Scientist: The target is the DUF4440 domain-containing protein from a Candidatus Aminicenantes bacterium.

Target sequence: MFRLGPFFLPLSLYLLTSTAHDLERAFLQNNASILARLFNPGAAIQVFLPEPISFSDILTAKQAQVFFERLLAAYPTLEFFIDTTFPFVPSRERWLIRARWSFTDKRQLRQHVVRIHFLVRLVNPNQRGKAGWKIIEMRAEKI

Starting minibinder: NENDEKFYEQIERIFEQFFKEINEAKKRGGDKEEFRKIFKEFAERLKELLKKNPGVDPEFKPEVKESVKYLYRKYVR

Co-folded model of the target and the binder:
Amino acid sequence: MFRLGPFFLPLSLYLLTSTAHDLERAFLQNNASILARLFNPGAAIQVFLPEPISFSDILTAKQAQVFFERLLAAYPTLEFFIDTTFPFVPSRERWLIRARWSFTDKRQLRQHVVRIHFLVRLVNPNQRGKAGWKIIEMRAEKI
Amino acid sequence: NENDEKFYEQIERIFEQFFKEINEAKKRGGDKEEFRKIFKEFAERLKELLKKNPGVDPEFKPEVKESVKYLYRKYVR
Repeated sequence: MFRLGPFFLPLSLYLLTSTAHDLERAFLQNNASILARLFNPGAAIQVFLPEPISFSDILTAKQAQVFFERLLAAYPTLEFFIDTTFPFVPSRERWLIRARWSFTDKRQLRQHVVRIHFLVRLVNPNQRGKAGWKIIEMRAEKI
Repeated sequence: NENDEKFYEQIERIFEQFFKEINEAKKRGGDKEEFRKIFKEFAERLKELLKKNPGVDPEFKPEVKESVKYLYRKYVR
């Protein structure tokens, strides 16, 4: 029985809120294990990060976890906050989470600020215990 | 499972109403007092729903509470 059509997702906004909270926790705590929970093991993640990090590649979930473990150790977070407007009509399968991320480059002892976008996709939308927003792309730009 | 499904639908509707009201308040240039009022109603609706469903998944209630704390920090504090 369809509630609002074949693609209605009864927890998509709740889950998006949870994903946003996990993103903030991951960066503010410099904890790549929290971030890795937002990676889909069966899919690749596009990553583009400008100077000083200067990284562009497509990573598996495991590669991404290792990458961000090293990244957050070398570039620890000073501030991280999400400034995306949350939707109130939950019919979308993709959402763009925008955040401001400031961090220290420990090698150069300099501070940097970027605007980072997380493109997330709702995976397993009809499997209540398995549904979740997973990162498919992270793209940052200097500001 | 149908009772569980109705519970999760009610959770989602409460979140939908919260974001609708917050977005409208921001559009009007609403102050923190208005955000607190919207949040208070949201939190009360969630509290009553959880109270009516004591047999819900025990790990879900703590997760909802963490999401509520996050939203309080983001919009109210």

Colleague: All structures and binding outcomes here come from computed predictions, not measurements.

Scientist: In the binder, Lys20 rests against target Phe88 and Arg73 hydrogen-bonds to target His21. Does the K20Q+R73I variant lose predicted affinity?

Colleague: Yes, it does. The binder sits differently, with Gln20 making no lasting contact and Ile73 lying against target Arg139 and Glu141. Isoleucine cannot form arginine's side-chain hydrogen bonds, which may contribute. The starting design remains our template, the best so far.

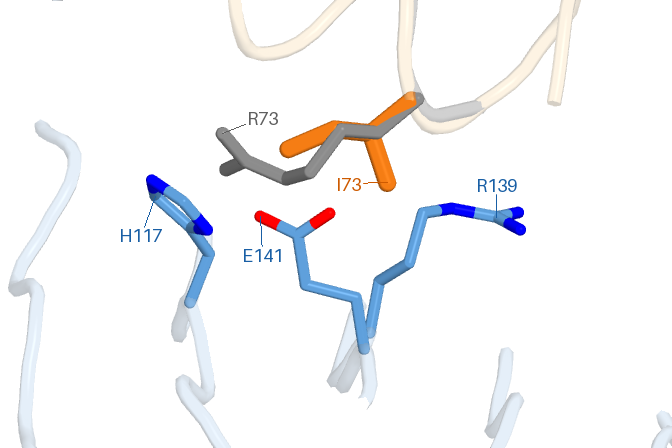
R73I near target His117, Arg139 and Glu141, with the old binder overlaid on the new pose, the old side chain gray, the new one orange and target residues blue. Here and below, any dashes link polar atoms that lie close in one sampled model; some don't hold up in repeat predictions, and the text doesn't count them.

Scientist: Binder Phe19 contacts target Leu13 and Phe86. Binder Tyr70 lies along target Thr17, Ala20, His21 and Glu24, hydrogen-bonding to the last. How does F19A+Y70F affect binding?

Colleague: Predicted binding strength falls sharply, and no reliable pose emerges. One mutation removes a hydrophobic ring and the other a hydrogen-bonding hydroxyl, so either could be responsible.

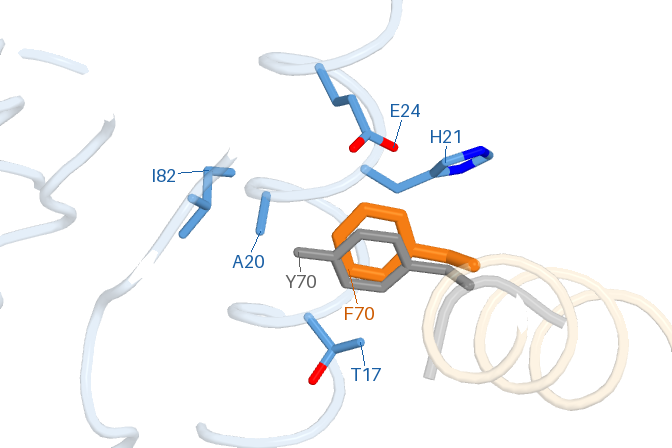
Y70F beside target Thr17, Ala20, His21 and Glu24.

Scientist: Binder Glu9 leans on target Pro10, while binder Leu46, in the second helix, has no regular target contact. True or false: E9A+L46V would favor binding.

Colleague: False; it is predicted to disfavor binding. Ala9 only grazes Pro10, Val46 stays off the interface, and binder Glu16 loses touch with target Pro90. The smaller valine might disturb the binder's own packing, but the contacts don't settle the cause.

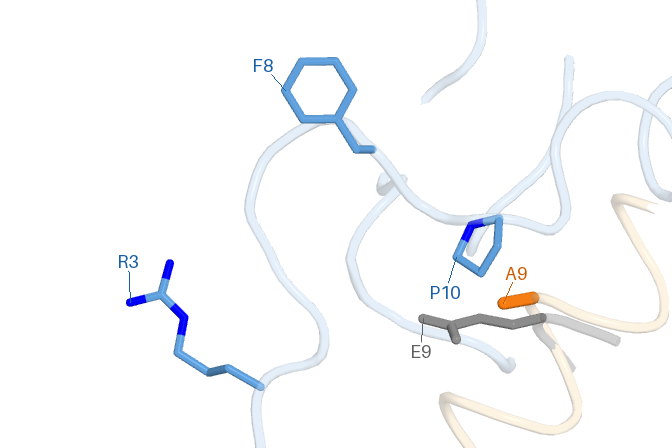
E9A near target Arg3, Phe8 and Pro10.

Scientist: Good or bad for binding: E9K+Y75K? That changes the binder's Glu9 again, on target Pro10, and its Tyr75, which just brushes target Phe86.

Colleague: Very bad, by the prediction, with no dependable placement of the binder. The pair reverses one charge and puts another beside a hydrophobic target ring, where lysine is plausibly a poor substitute for an aromatic side chain.

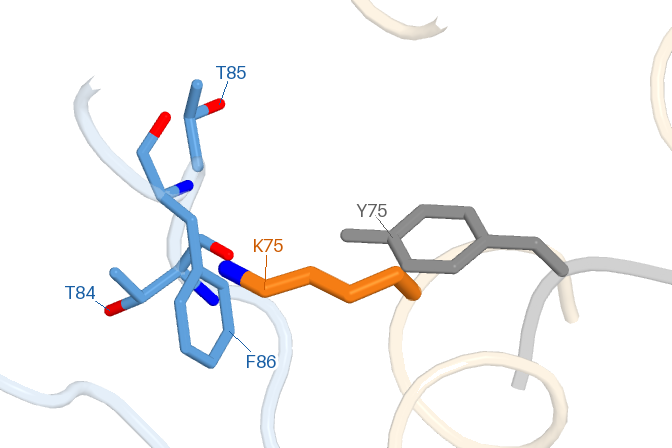
Y75K near target Thr84, Thr85 and Phe86, with the variant overlaid on the earlier pose.

Scientist: Binder Tyr8 sits against target Leu11 and Arg128, and binder Phe19 against Leu13 and Phe86. Does Y8F+F19L make a weaker binder?

Colleague: Yes, much weaker in the model, and its pose is uncertain. Both mutations look conservative, but leucine lacks phenylalanine's broad, flat face. That may matter against Phe86, though the missing hydroxyl at position 8 could matter too.

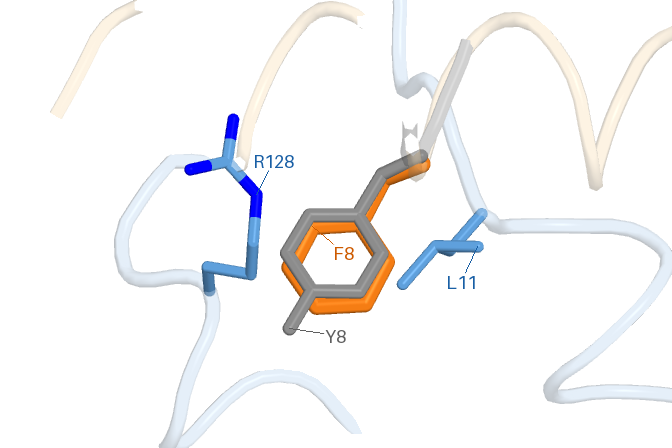
Y8F beside target Leu11 and Arg128, superimposed on the earlier pose.

Scientist: Binder Glu5 lightly touches target Arg3 and Arg128, and binder Glu63 skims target Tyr14. Does E5R+E63L strengthen the hold?

Colleague: No, computed binding gets far weaker, without a convincing pose. Removing two acids and adding an arginine near the target's own arginines probably makes the electrostatics less favorable. Even lightly touching residues may contribute through charge.

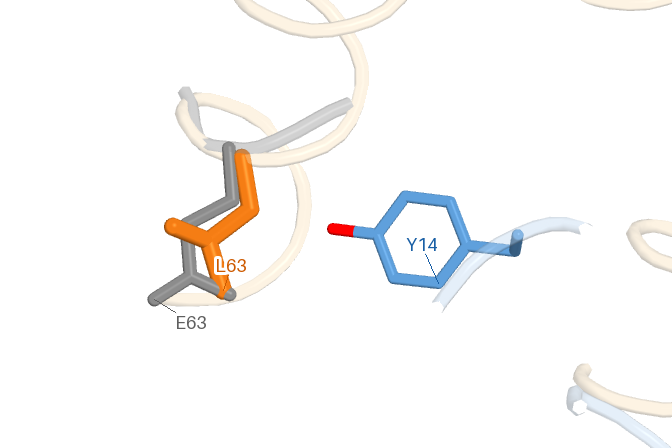
E63L near target Tyr14, superimposed on the earlier pose.

Scientist: Take binder Glu5 again, near those arginines, along with binder Phe15, which presses on target Tyr14 and Thr17. Does E5D+F15M lose affinity?

Colleague: Yes, the prediction is that affinity is lost. Asp5 forms a salt bridge with target Arg128, and binder Glu63 gains a backbone hydrogen bond with Tyr14, but Met15 lies against target Leu13 instead of Tyr14 and Thr17. The lost aromatic packing may outweigh the new polar contacts.

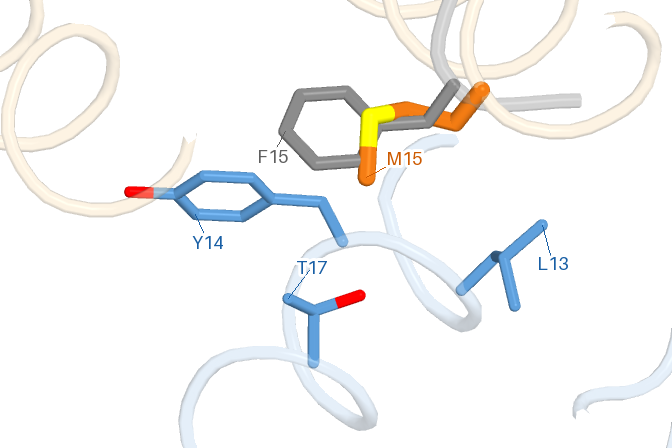
F15M among target Leu13, Tyr14 and Thr17.

Scientist: What is the impact of F19E+E63R? In the template, Phe19 meets target Leu13 and Phe86, and Glu63 is at the fringe of target Tyr14.

Colleague: Modelled binding strength drops steeply, and no pose can be trusted. Burying glutamate in a hydrophobic patch would cost it its surrounding water with little in return. Reversing the charge at position 63 may add to that cost.

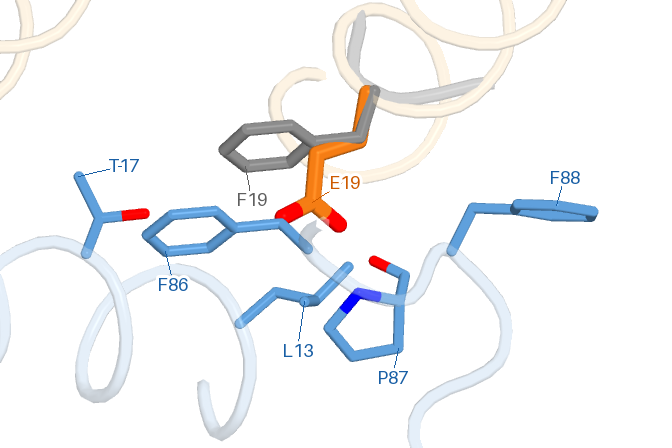
F19E near target Leu13, Phe86 and Phe88, superimposed on the earlier pose.

Scientist: True or false: F19V+S67Y would favor binding. Besides Phe19, on target Leu13 and Phe86, it replaces binder Ser67, which makes glancing contact with target Tyr14 and Thr17.

Colleague: False; it is expected to disfavor binding strongly, and the binder finds no clear position. Valine is short and suits helices poorly, while tyrosine may be too bulky for the space serine occupies.

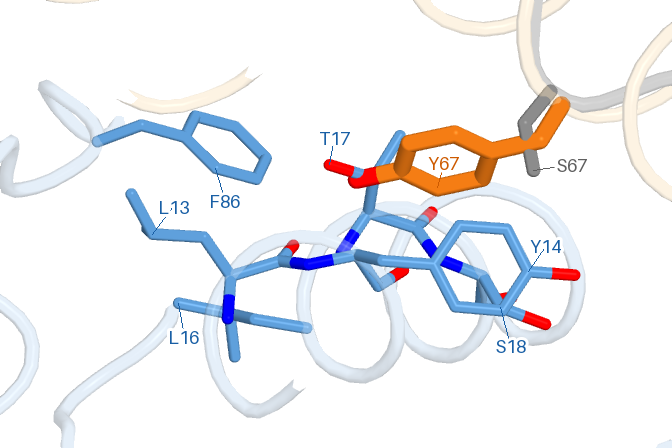
S67Y near target Leu13, Tyr14 and Thr17, superimposed on the earlier pose.

Scientist: Binder Glu16 lies against target Leu13 and Pro90, one helical turn from Phe19 and its partners Leu13 and Phe86. Is E16N+F19A good or bad for binding?

Colleague: Predicted to be very bad, again with an unreliable pose. Alanine, leucine, glutamate and valine at position 19 all accompany large losses. Each comes with a second mutation, so the evidence is indirect, but the ring looks important.

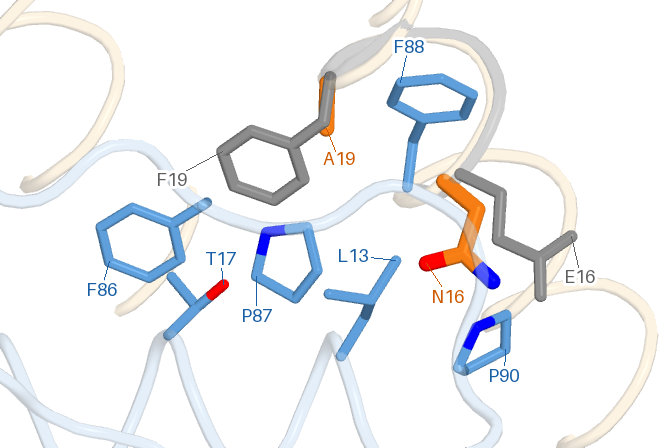
E16N+F19A near target Leu13, Phe86, Phe88 and Pro90, superimposed on the earlier pose.

Scientist: Binder Phe39, in the second helix, makes no sustained target contact, and binder Tyr75 only brushes target Phe86. Does F39Y+Y75F make a weaker binder?

Colleague: No, a stronger one in the prediction, so it becomes the template. Phe75 now packs against Phe86, while Tyr39 stays clear of the target. Dropping the hydroxyl probably suits this nonpolar spot, although Tyr39 could help through the binder's fold.

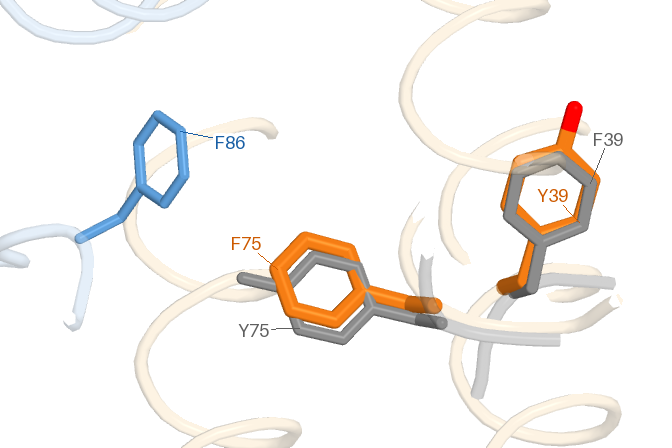
Y75F and F39Y, shown with target Phe86.

Scientist: In this template, Glu9 rests on target Pro10, and Asn23 hydrogen-bonds to the backbone of target Phe86. Does E9D+N23K strengthen the hold?

Colleague: No, predicted binding gets much weaker. Asp9 scarcely reaches Pro10, Lys23 merely grazes target Phe88, and binder Lys20 loses its packing on that ring. Asparagine's short amide can donate and accept hydrogen bonds, and losing its link to the target backbone is a likely cause.

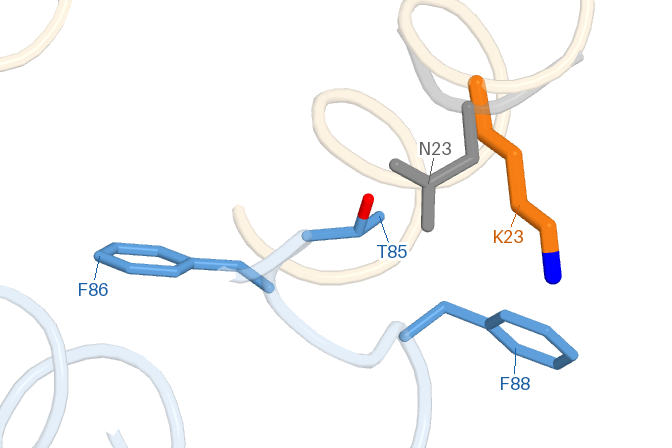
N23K near target Thr85, Phe86 and Phe88.

Scientist: Does E9A+E16A lose affinity? The binder's Glu9 contacts target Pro10, and its Glu16 contacts target Leu13 and Pro90.

Colleague: No, it gains predicted affinity and is the new template. Ala9 has only slight contact with Pro10, and Ala16 with Leu13 and Phe88, so added packing doesn't explain it. Alanine favors helices and may spare these nonpolar surfaces a nearby charge. Since E9A also appears in a weaker variant, with L46V, its effect alone is unclear.

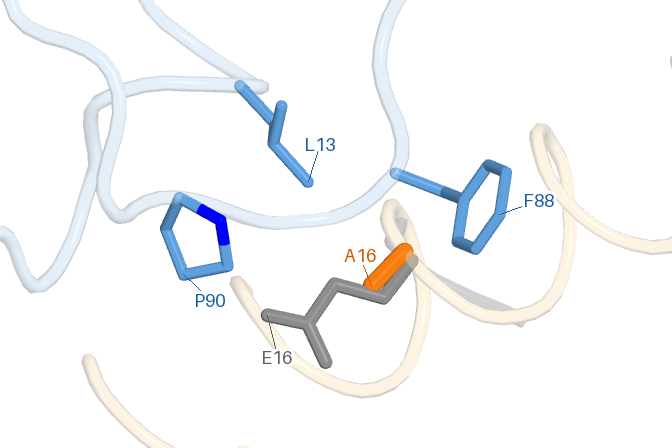
E16A near target Leu13, Phe88 and Pro90.

Scientist: Binder Phe60 now nestles against target Leu11 and Tyr14, while binder Glu63 hardly reaches Tyr14. What does F60M+E63Y do to binding strength?

Colleague: The computed strength decreases greatly. Met60 keeps both partners and Tyr63 settles against Tyr14, so the contacts alone don't account for it. Methionine may fit less snugly than a rigid ring, and all three replacements of Glu63 accompany large losses, hinting that its charge matters.

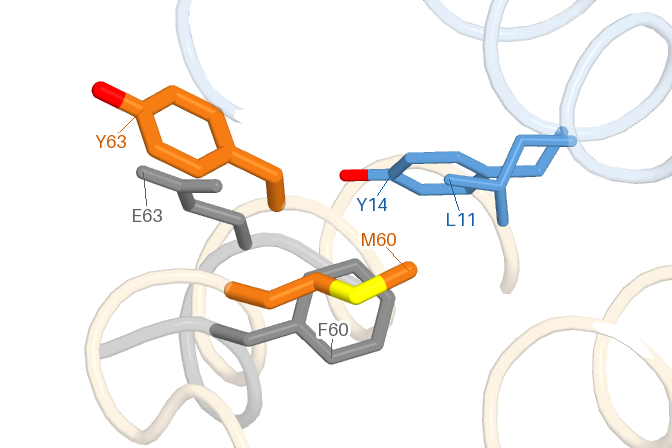
F60M+E63Y beside target Leu11 and Tyr14.

Scientist: Binder Asp4, early in the first helix, and Arg77, at the chain's end, have no persistent target contacts. True or false: D4E+R77Q would favor binding.

Colleague: True, according to the model, and both mutations join the template. Neither new residue holds onto the target, but binder Tyr8 gains contact with target Pro10. The effect is presumably indirect, perhaps because glutamate supports a helix better than aspartate.

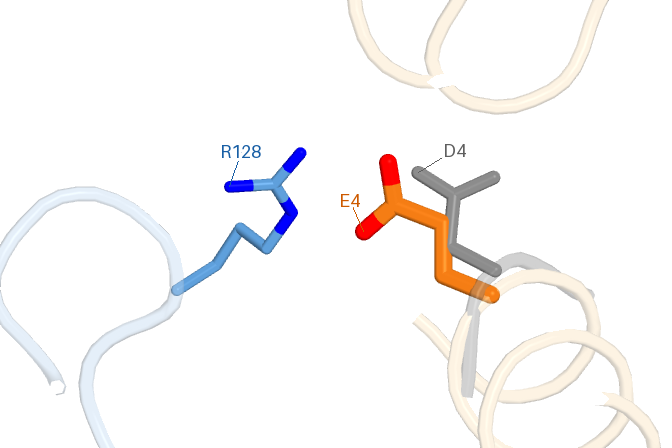
D4E, shown with target Arg128.

Scientist: Binder Glu12 fits against target Pro10, Leu11, Ser12, Leu13 and Pro90, hydrogen-bonding to Ser12 and to the backbones of Ser12 and Leu13. Binder Tyr70 covers target Thr17, Ala20, His21 and Glu24, with a hydrogen bond to Glu24. Good or bad for binding: E12D+Y70E?

Colleague: Very bad, as predicted binding goes, leaving no credible pose. Aspartate may be too short to reach those backbone groups, and Glu70 swaps a ring for a negative charge near Glu24. Either could be costly, so the template stands.

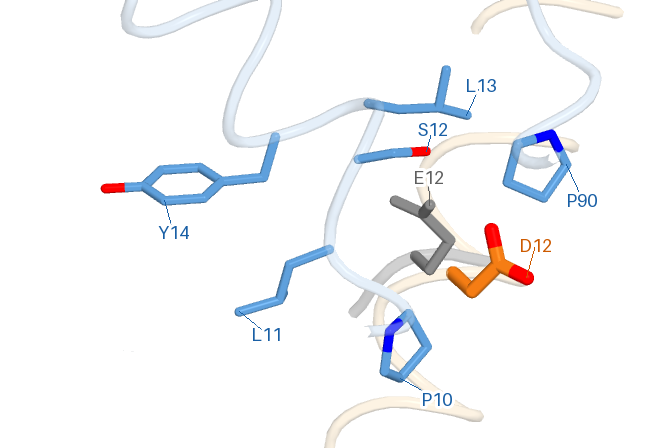
E12D near target Pro10, Leu11, Ser12, Leu13 and Pro90, superimposed on the earlier pose.

Scientist: Which design comes out best overall?

Colleague: The template carrying D4E+E9A+E16A+F39Y+Y75F+R77Q. It is predicted to bind far better than the starting design, and its modelled interface is well defined.

Final sequence: NENEEKFYAQIERIFAQFFKEINEAKKRGGDKEEFRKIYKEFAERLKELLKKNPGVDPEFKPEVKESVKYLYRKFVQ

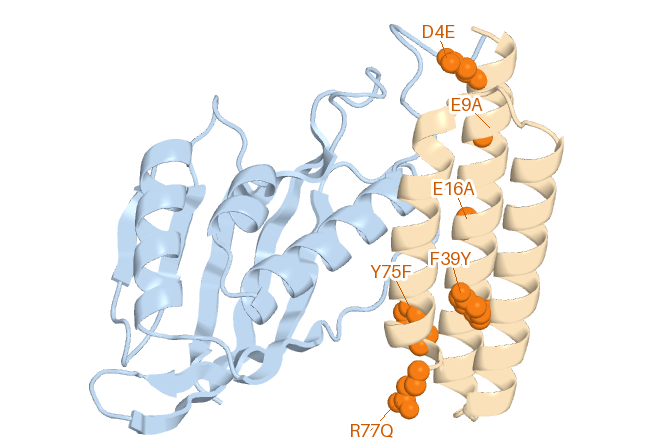
The whole final complex, with the target pale blue, the binder pale orange and side chains that differ from the start as orange spheres.

Scientist: So what does this target want from a binder?

Colleague: The predictions favor aromatic side chains on the binder's first and third helices. Tyr8, Phe15 and Phe60, helped by Ile11 and Val64, cover the target's Pro10, Leu11, Leu13 and Tyr14. Phe19 and Phe75 meet target Phe86, with Phe19 and Lys20 also on Phe88. Tyr70 lies along the target helix from Thr17 to Glu24.

They also favor precisely placed polar groups. Binder Glu12 hydrogen-bonds to the target backbone at Ser12 and Leu13, Asn23 at Phe86, and Lys74 at Ile82. Target Glu24 takes a hydrogen bond from Tyr70 and salt bridges from Arg73 and Lys74, while target Arg128 pairs with binder Asp57 and Glu63. Alanine suffices at binder positions 9 and 16 when both change together.

They disfavor replacing the rings at binder positions 15, 19, 60 and 70, disturbing Glu12 or Asn23, adding bulk at 67, removing acids near target Arg128, or putting charge at 19 or 75 beside target Phe86. Because every variant pairs two mutations, each single-position lesson remains an inference.